Nanobody variants against a bacterial EfeO-type cupredoxin-like domain

A loop phenylalanine, set among glutamates, marked the site studied on this target, a bacterial EfeO-type cupredoxin-like domain-containing protein. The binder was a nanobody (VHH) of 119 residues. All structures and binding outcomes came from prediction, and none was measured.

Target sequence: MFKLLVPLLFIALQAHAADNEIQLVIRDHRFSPAEVRVPAGQKIKLQIHNQDATPEEFESHELNREKVIPGGAKATIYIGPLKAGRYPFFGEFNEKTARGVVIAE

Starting nanobody: EVQLVESGGGLVQAGGSLRLSCAASGFTVSSDVMGWYRQAPGKQRVVVASILTDGSTKYANSVKGRFTISRDNAKNTVYLQMNSLKPEDTAVYYCARFPRHQGDGGPSWGQGTQVTVSS

A model of the two together, with the target as the first chain:
Amino acid sequence: MFKLLVPLLFIALQAHAADNEIQLVIRDHRFSPAEVRVPAGQKIKLQIHNQDATPEEFESHELNREKVIPGGAKATIYIGPLKAGRYPFFGEFNEKTARGVVIAE
Amino acid sequence: EVQLVESGGGLVQAGGSLRLSCAASGFTVSSDVMGWYRQAPGKQRVVVASILTDGSTKYANSVKGRFTISRDNAKNTVYLQMNSLKPEDTAVYYCARFPRHQGDGGPSWGQGTQVTVSS
């Protein structure tokens, strides 16, 4: 009877990620989440997992980053500290769908 | 006009080695991301190894320390050296080319070469 209450705590824990450490997934030639909110003025760790079989890229002129991530691979990209603002990014292998924005606030 | 031709597959006993070759024409292998993929019967094609334009390499966890991807730019050829082969490495192996710009015709694949590892 008492063991049935434990599952609710595990669901709540999945709702929190550290503000300075962000998970980003590439699947179906799209980034998820497409809007990445980060605190301004802090160094941010982006952990990117390419779940597609084909390569993709995290590219942003505004963030001064360009990293190719082979199919199935993971990559870590550090950004910031950022001024408040919007920082678009995209994947050059699938520019029409693989897009997003980092929002520093 | 882009062609990728794999060779070097065959039957080998567990613990053995094979070297796969991918002869490329119609593009320069150092200009694109190149990879080796494999497809076992009834399974999806999965990445085995990649070599980026800057020469850096990435491997699937199941093959790290046993397989090595390399390229010879003078011969316009990509290789997969496969050591310490296991029965679970049995698959058709494909060479693949991925241009960074979609206007370059998109991904290209070879015909595949069979690798069979007997126990």

Numbering is sequential along each chain. In the starting model, the target's phenylalanine, F93, was surrounded by the nanobody's V33 in CDR1 and F98 and R100 in CDR3. CDR2 lay against target P70, and framework Y37 hydrogen-bonded to the backbone of target A53. Each round made replacements in the reference, meaning the best nanobody so far, and was judged against it.

1. R100D/Q102H, both in CDR3, was predicted to impair binding. R100 had formed salt bridges with target E57, E59, E66 and E92, and Q102 had hydrogen-bonded to the backbone of target F93. The variant could not be placed reliably, plausibly because aspartate brought negative charge to an acidic patch.

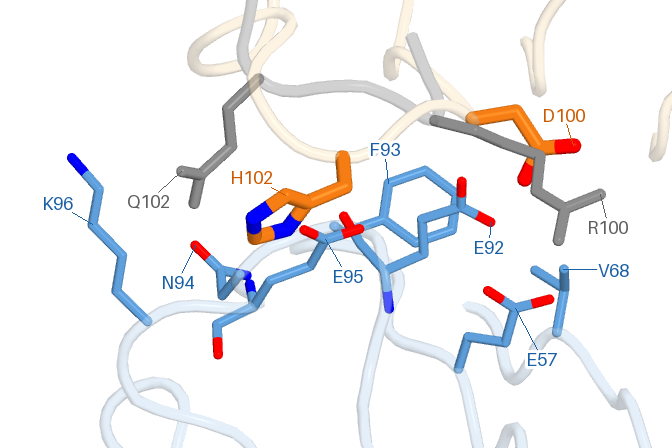
R100D/Q102H is overlaid on the reference pose, with old side chains in gray, new ones in orange and target residues, including E57, E92 and F93, in blue. These views use one predicted model apiece and draw its polar contacts as dashes; the discussion ignores those that don't recur across predictions.

2. With R100Y/H101N, predicted affinity fell. Beside the arginine's salt bridges, CDR3 residue H101 had hydrogen-bonded to target E92. No dependable pose emerged, but a neutral tyrosine would not be expected to supply the arginine's attraction to the glutamates.

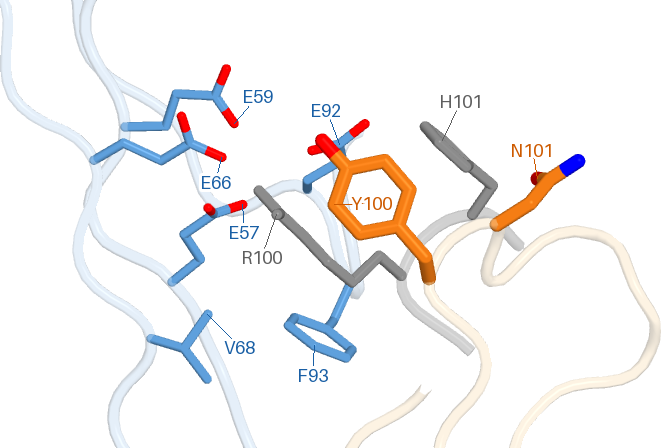
R100Y/H101N is laid onto the reference pose near target E57, E59, E66 and E92.

3. V33A/S50L was predicted to bind worse. V33 had rested against target P55 and F93, while S50 in CDR2 had only grazed target P70. The new arrangement was uncertain. Alanine may have given up useful nonpolar surface, or leucine may have crowded the proline next to CDR2.

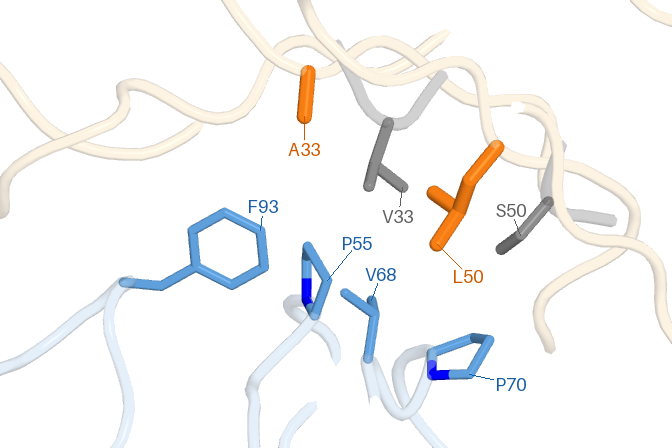
V33A/S50L is shown with target P55, V68, P70 and F93.

4. Predicted affinity decreased with R100Q/H101Y. Both original residues had engaged target E92, and the variant had no well-defined position on the target. Glutamine can donate hydrogen bonds but has no charge, which suggested that polarity alone was insufficient at position 100, although the tyrosine could also have contributed.

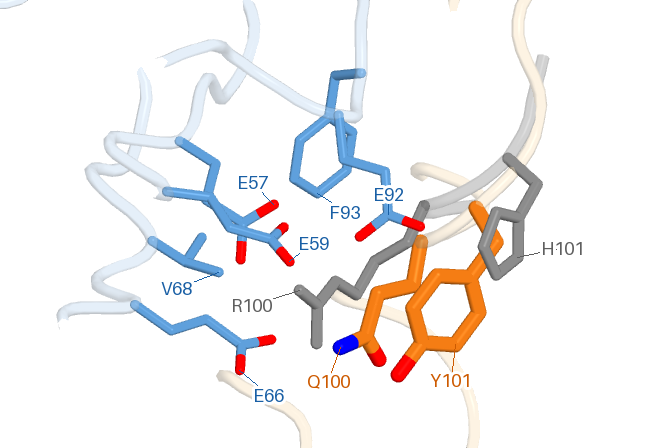
R100Q/H101Y is superimposed on the reference pose beside target E57, E66, E92 and F93.

5. S50K/Q102G was predicted to diminish binding. It put a long, charged side chain near target P70 and removed the glutamine that had bonded to the target's F93 backbone. The modelled complex was too uncertain to interpret, leaving both a poorly fitting lysine and a more flexible CDR3 as possible causes.

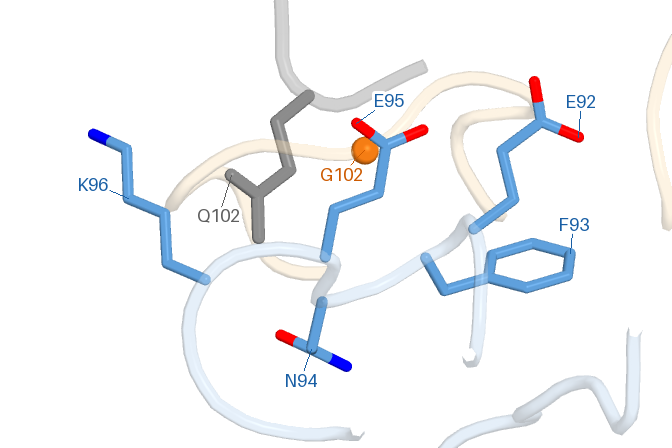
Q102G is drawn on the reference pose beside the target stretch from E92 to K96.

6. After L52G/F98T, predicted affinity fell. L52 in CDR2 had leaned on target P70, and the F98 ring had covered target T54, P55 and F93. The variant found no convincing orientation, perhaps because both replacements took hydrophobic bulk away from these largely nonpolar surfaces.

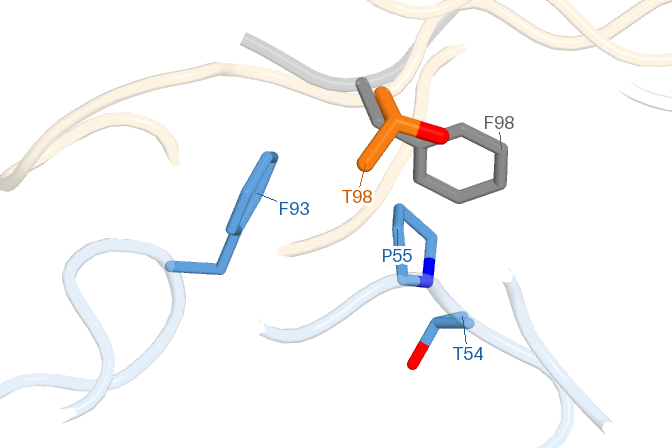
F98T is overlaid on the reference pose with target T54, P55 and F93.

7. S50Q/R100S was predicted to impair binding. The small residue beside target P70 grew, while the arginine that had reached the target's glutamates became short and neutral. New contacts could not be assigned with confidence, but serine probably lacked both the reach and the charge for that patch.

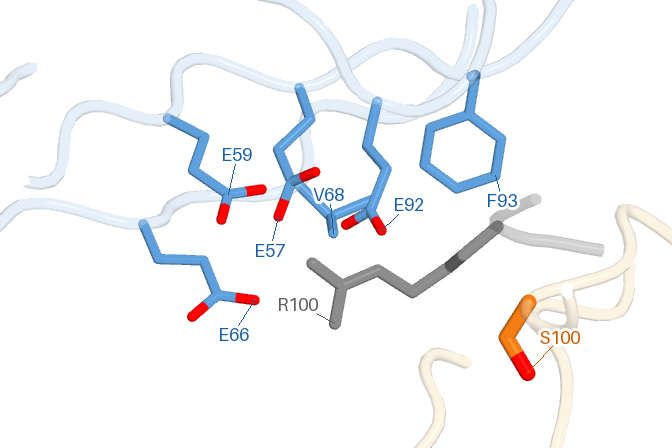
R100S is laid onto the reference pose near target E57, E59, E66 and E92.

8. F98D/R100K was predicted to bind worse. No trustworthy pose was obtained, even though lysine preserved the positive charge that had faced the glutamates. Aspartate seemed the likelier liability, since it put a carboxylate where an aromatic ring had met target P55 and F93.

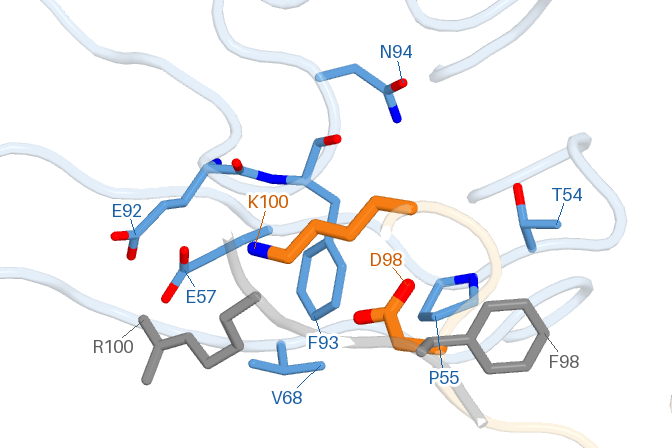
F98D/R100K is superimposed on the reference pose with target T54, P55, E57, E92 and F93.

9. With K58Y/H101R, predicted affinity rose sharply. K58 in CDR2 had touched only target P70, whereas Y58 lay across P70, G72 and A73 and hydrogen-bonded to the G72 backbone. The nanobody's L52 also gained a contact with target V68. R101 merely brushed target E92, giving up the histidine's hydrogen bond. The tyrosine's broad ring and polar tip therefore appeared the likelier source of the gain, though neither replacement was tested alone. Both were carried forward in the new reference.

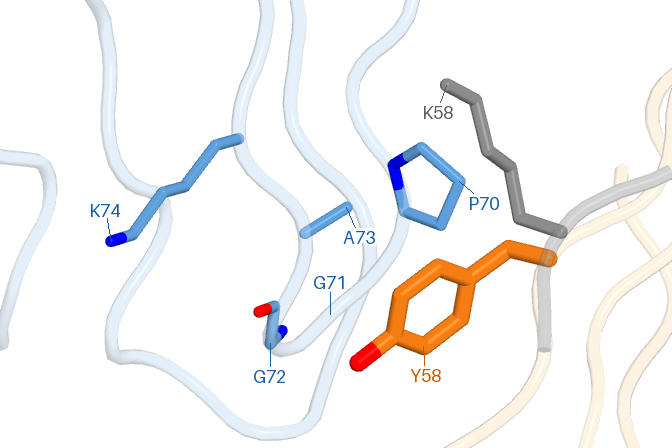
K58Y is shown beside target P70, G71, G72, A73 and K74.

10. F98M/R100Q was predicted to diminish binding greatly. In the new reference, R100 formed salt bridges with target E57 and E66 and lay against E92 and F93, while F98 still covered target T54, P55 and F93. The variant's placement was unreliable. Methionine kept hydrophobicity but not the flat ring, and glutamine again removed the charge, so either could have been responsible.

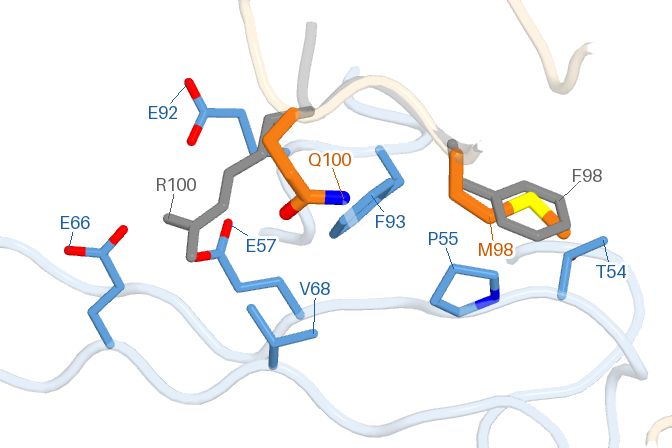
F98M/R100Q is drawn on the reference pose with target P55, E57, E66 and F93.

11. Predicted affinity fell steeply with R100I/R101N. No credible complex was modelled once both positive charges were gone. Because R101 had scarcely reached target E92, the more probable cause was the exchange of the salt-bridging R100 for a branched, nonpolar residue.

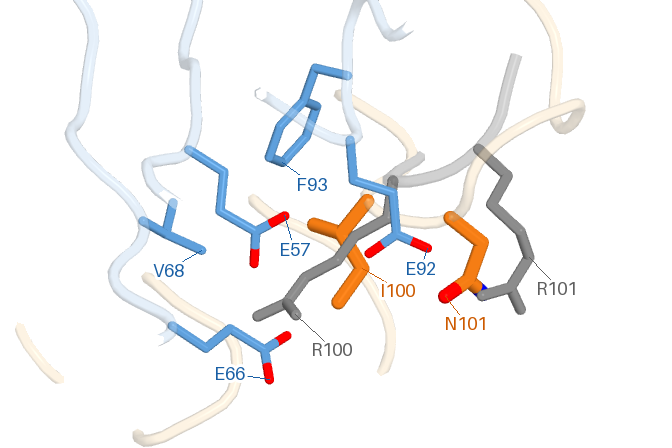
R100I/R101N is overlaid on the reference pose near target E57, E66 and E92.

12. L52Y/R100Y was predicted to bind far worse. L52 had fitted against target V68 and P70, where a tyrosine may have been too bulky. The variant's contacts remained unresolved, but as in round 2, position 100 no longer offered a charge to the target's glutamates.

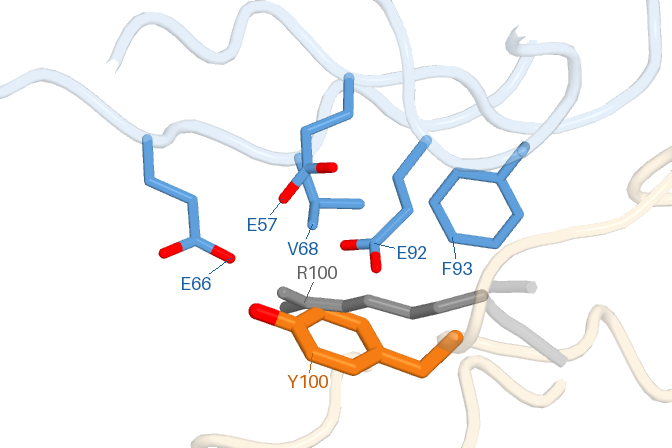
R100Y is laid onto the reference pose with target E57, E66, V68 and F93.

13. V29F/S31I, both in CDR1, was predicted to impair binding severely. Neither position made persistent contact with the target before or after replacement, so the contacts did not explain the result. An indirect effect of the larger side chains on loop shape was one possibility.

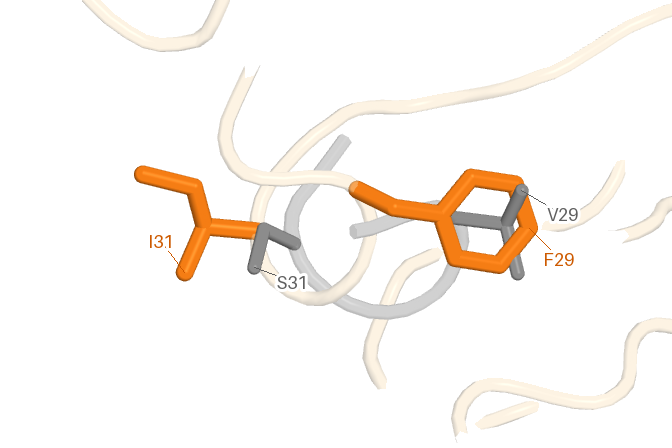
V29F/S31I is shown with no target residue near enough to be drawn.

14. With S50R/Y58P, predicted affinity decreased greatly. Both original residues had pressed against target P70, and Y58 had also engaged target G72 and A73. The variant could not be positioned with confidence. Proline removed the aromatic ring and may have distorted the local backbone, while arginine may have been too long for position 50.

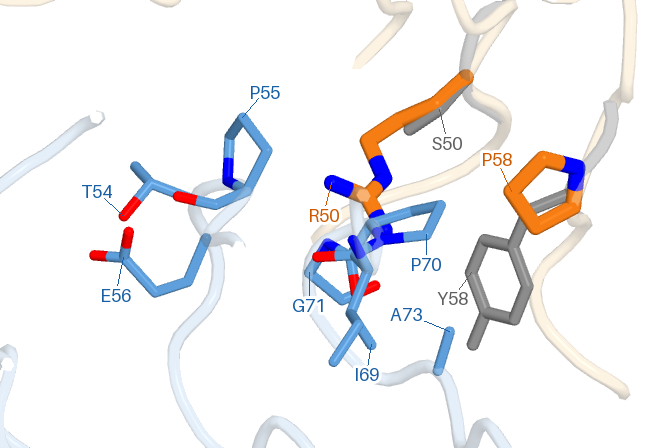
S50R/Y58P is superimposed on the reference pose near target P55, P70, G71 and A73.

15. S50W/F98I was predicted to bind much worse. A large indole replaced the serine next to target P70, and a branched side chain replaced the ring on target T54, P55 and F93. With the pose in doubt, crowding at position 50 could not be distinguished from poorer coverage at position 98.

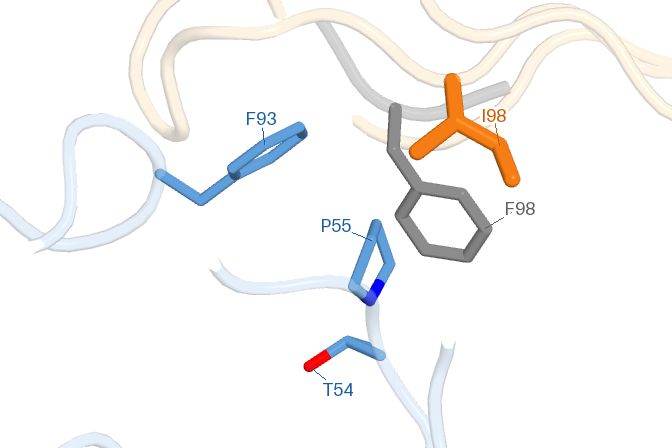
F98I is shown with target T54, P55 and F93.

16. S50T/R100K was predicted to improve binding. T50 kept the contact with target P70. Like the arginine, K100 formed salt bridges with target E57 and E66 and lay against E92 and F93. These unchanged partners did not explain the gain, although threonine's added methyl group may have fitted the proline more closely. Lysine's acceptance here supported the suspicion that aspartate was the liability in round 8. This variant became the reference.

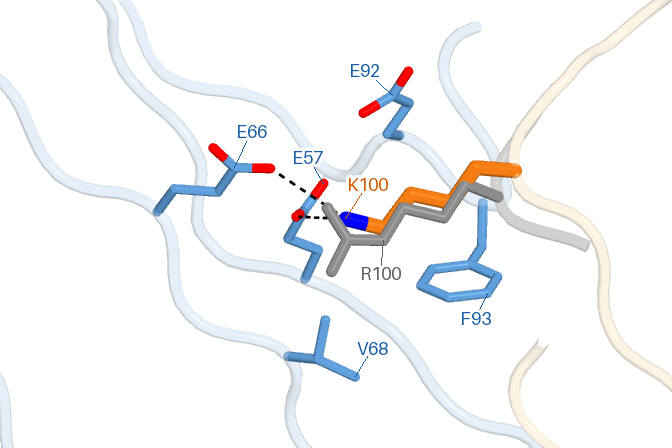
R100K is shown with target E57, E66, V68, E92 and F93.

The best design overall was that of round 16, which carried S50T/K58Y/R100K/H101R. It was predicted to bind far better than the start, and its interface was modelled with confidence.

Final nanobody: EVQLVESGGGLVQAGGSLRLSCAASGFTVSSDVMGWYRQAPGKQRVVVATILTDGSTYYANSVKGRFTISRDNAKNTVYLQMNSLKPEDTAVYYCARFPKRQGDGGPSWGQGTQVTVSS

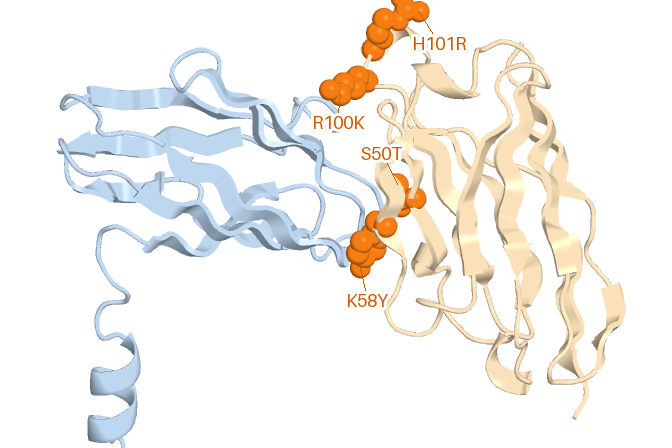
The whole final complex is shown with the target in pale blue, the nanobody in pale orange and the side chains of S50T/K58Y/R100K/H101R as orange spheres.

Taken together, the predictions favored a long, positively charged side chain at nanobody position 100, either lysine or arginine, facing target E57 and E66. Next to it they favored hydrophobic cover for target P55 and F93, supplied by F98 and V33. Framework Y37 retained its hydrogen bond to target A53 but was never varied. In CDR2, the preferred combination was a small threonine at 50 against target P70, leucine at 52 against target V68, and tyrosine at 58 across target P70, G72 and A73. A hydrogen bond from position 101 appeared dispensable.

Because replacements always came in pairs, these preferences remained inferences. Within that limit, the predictions argued against neutral or acidic residues at 100, large side chains at 50, loss of the aromatic ring at 58 or 98, trimming of the nonpolar residues at 33 and 52, and added bulk at 29 and 31.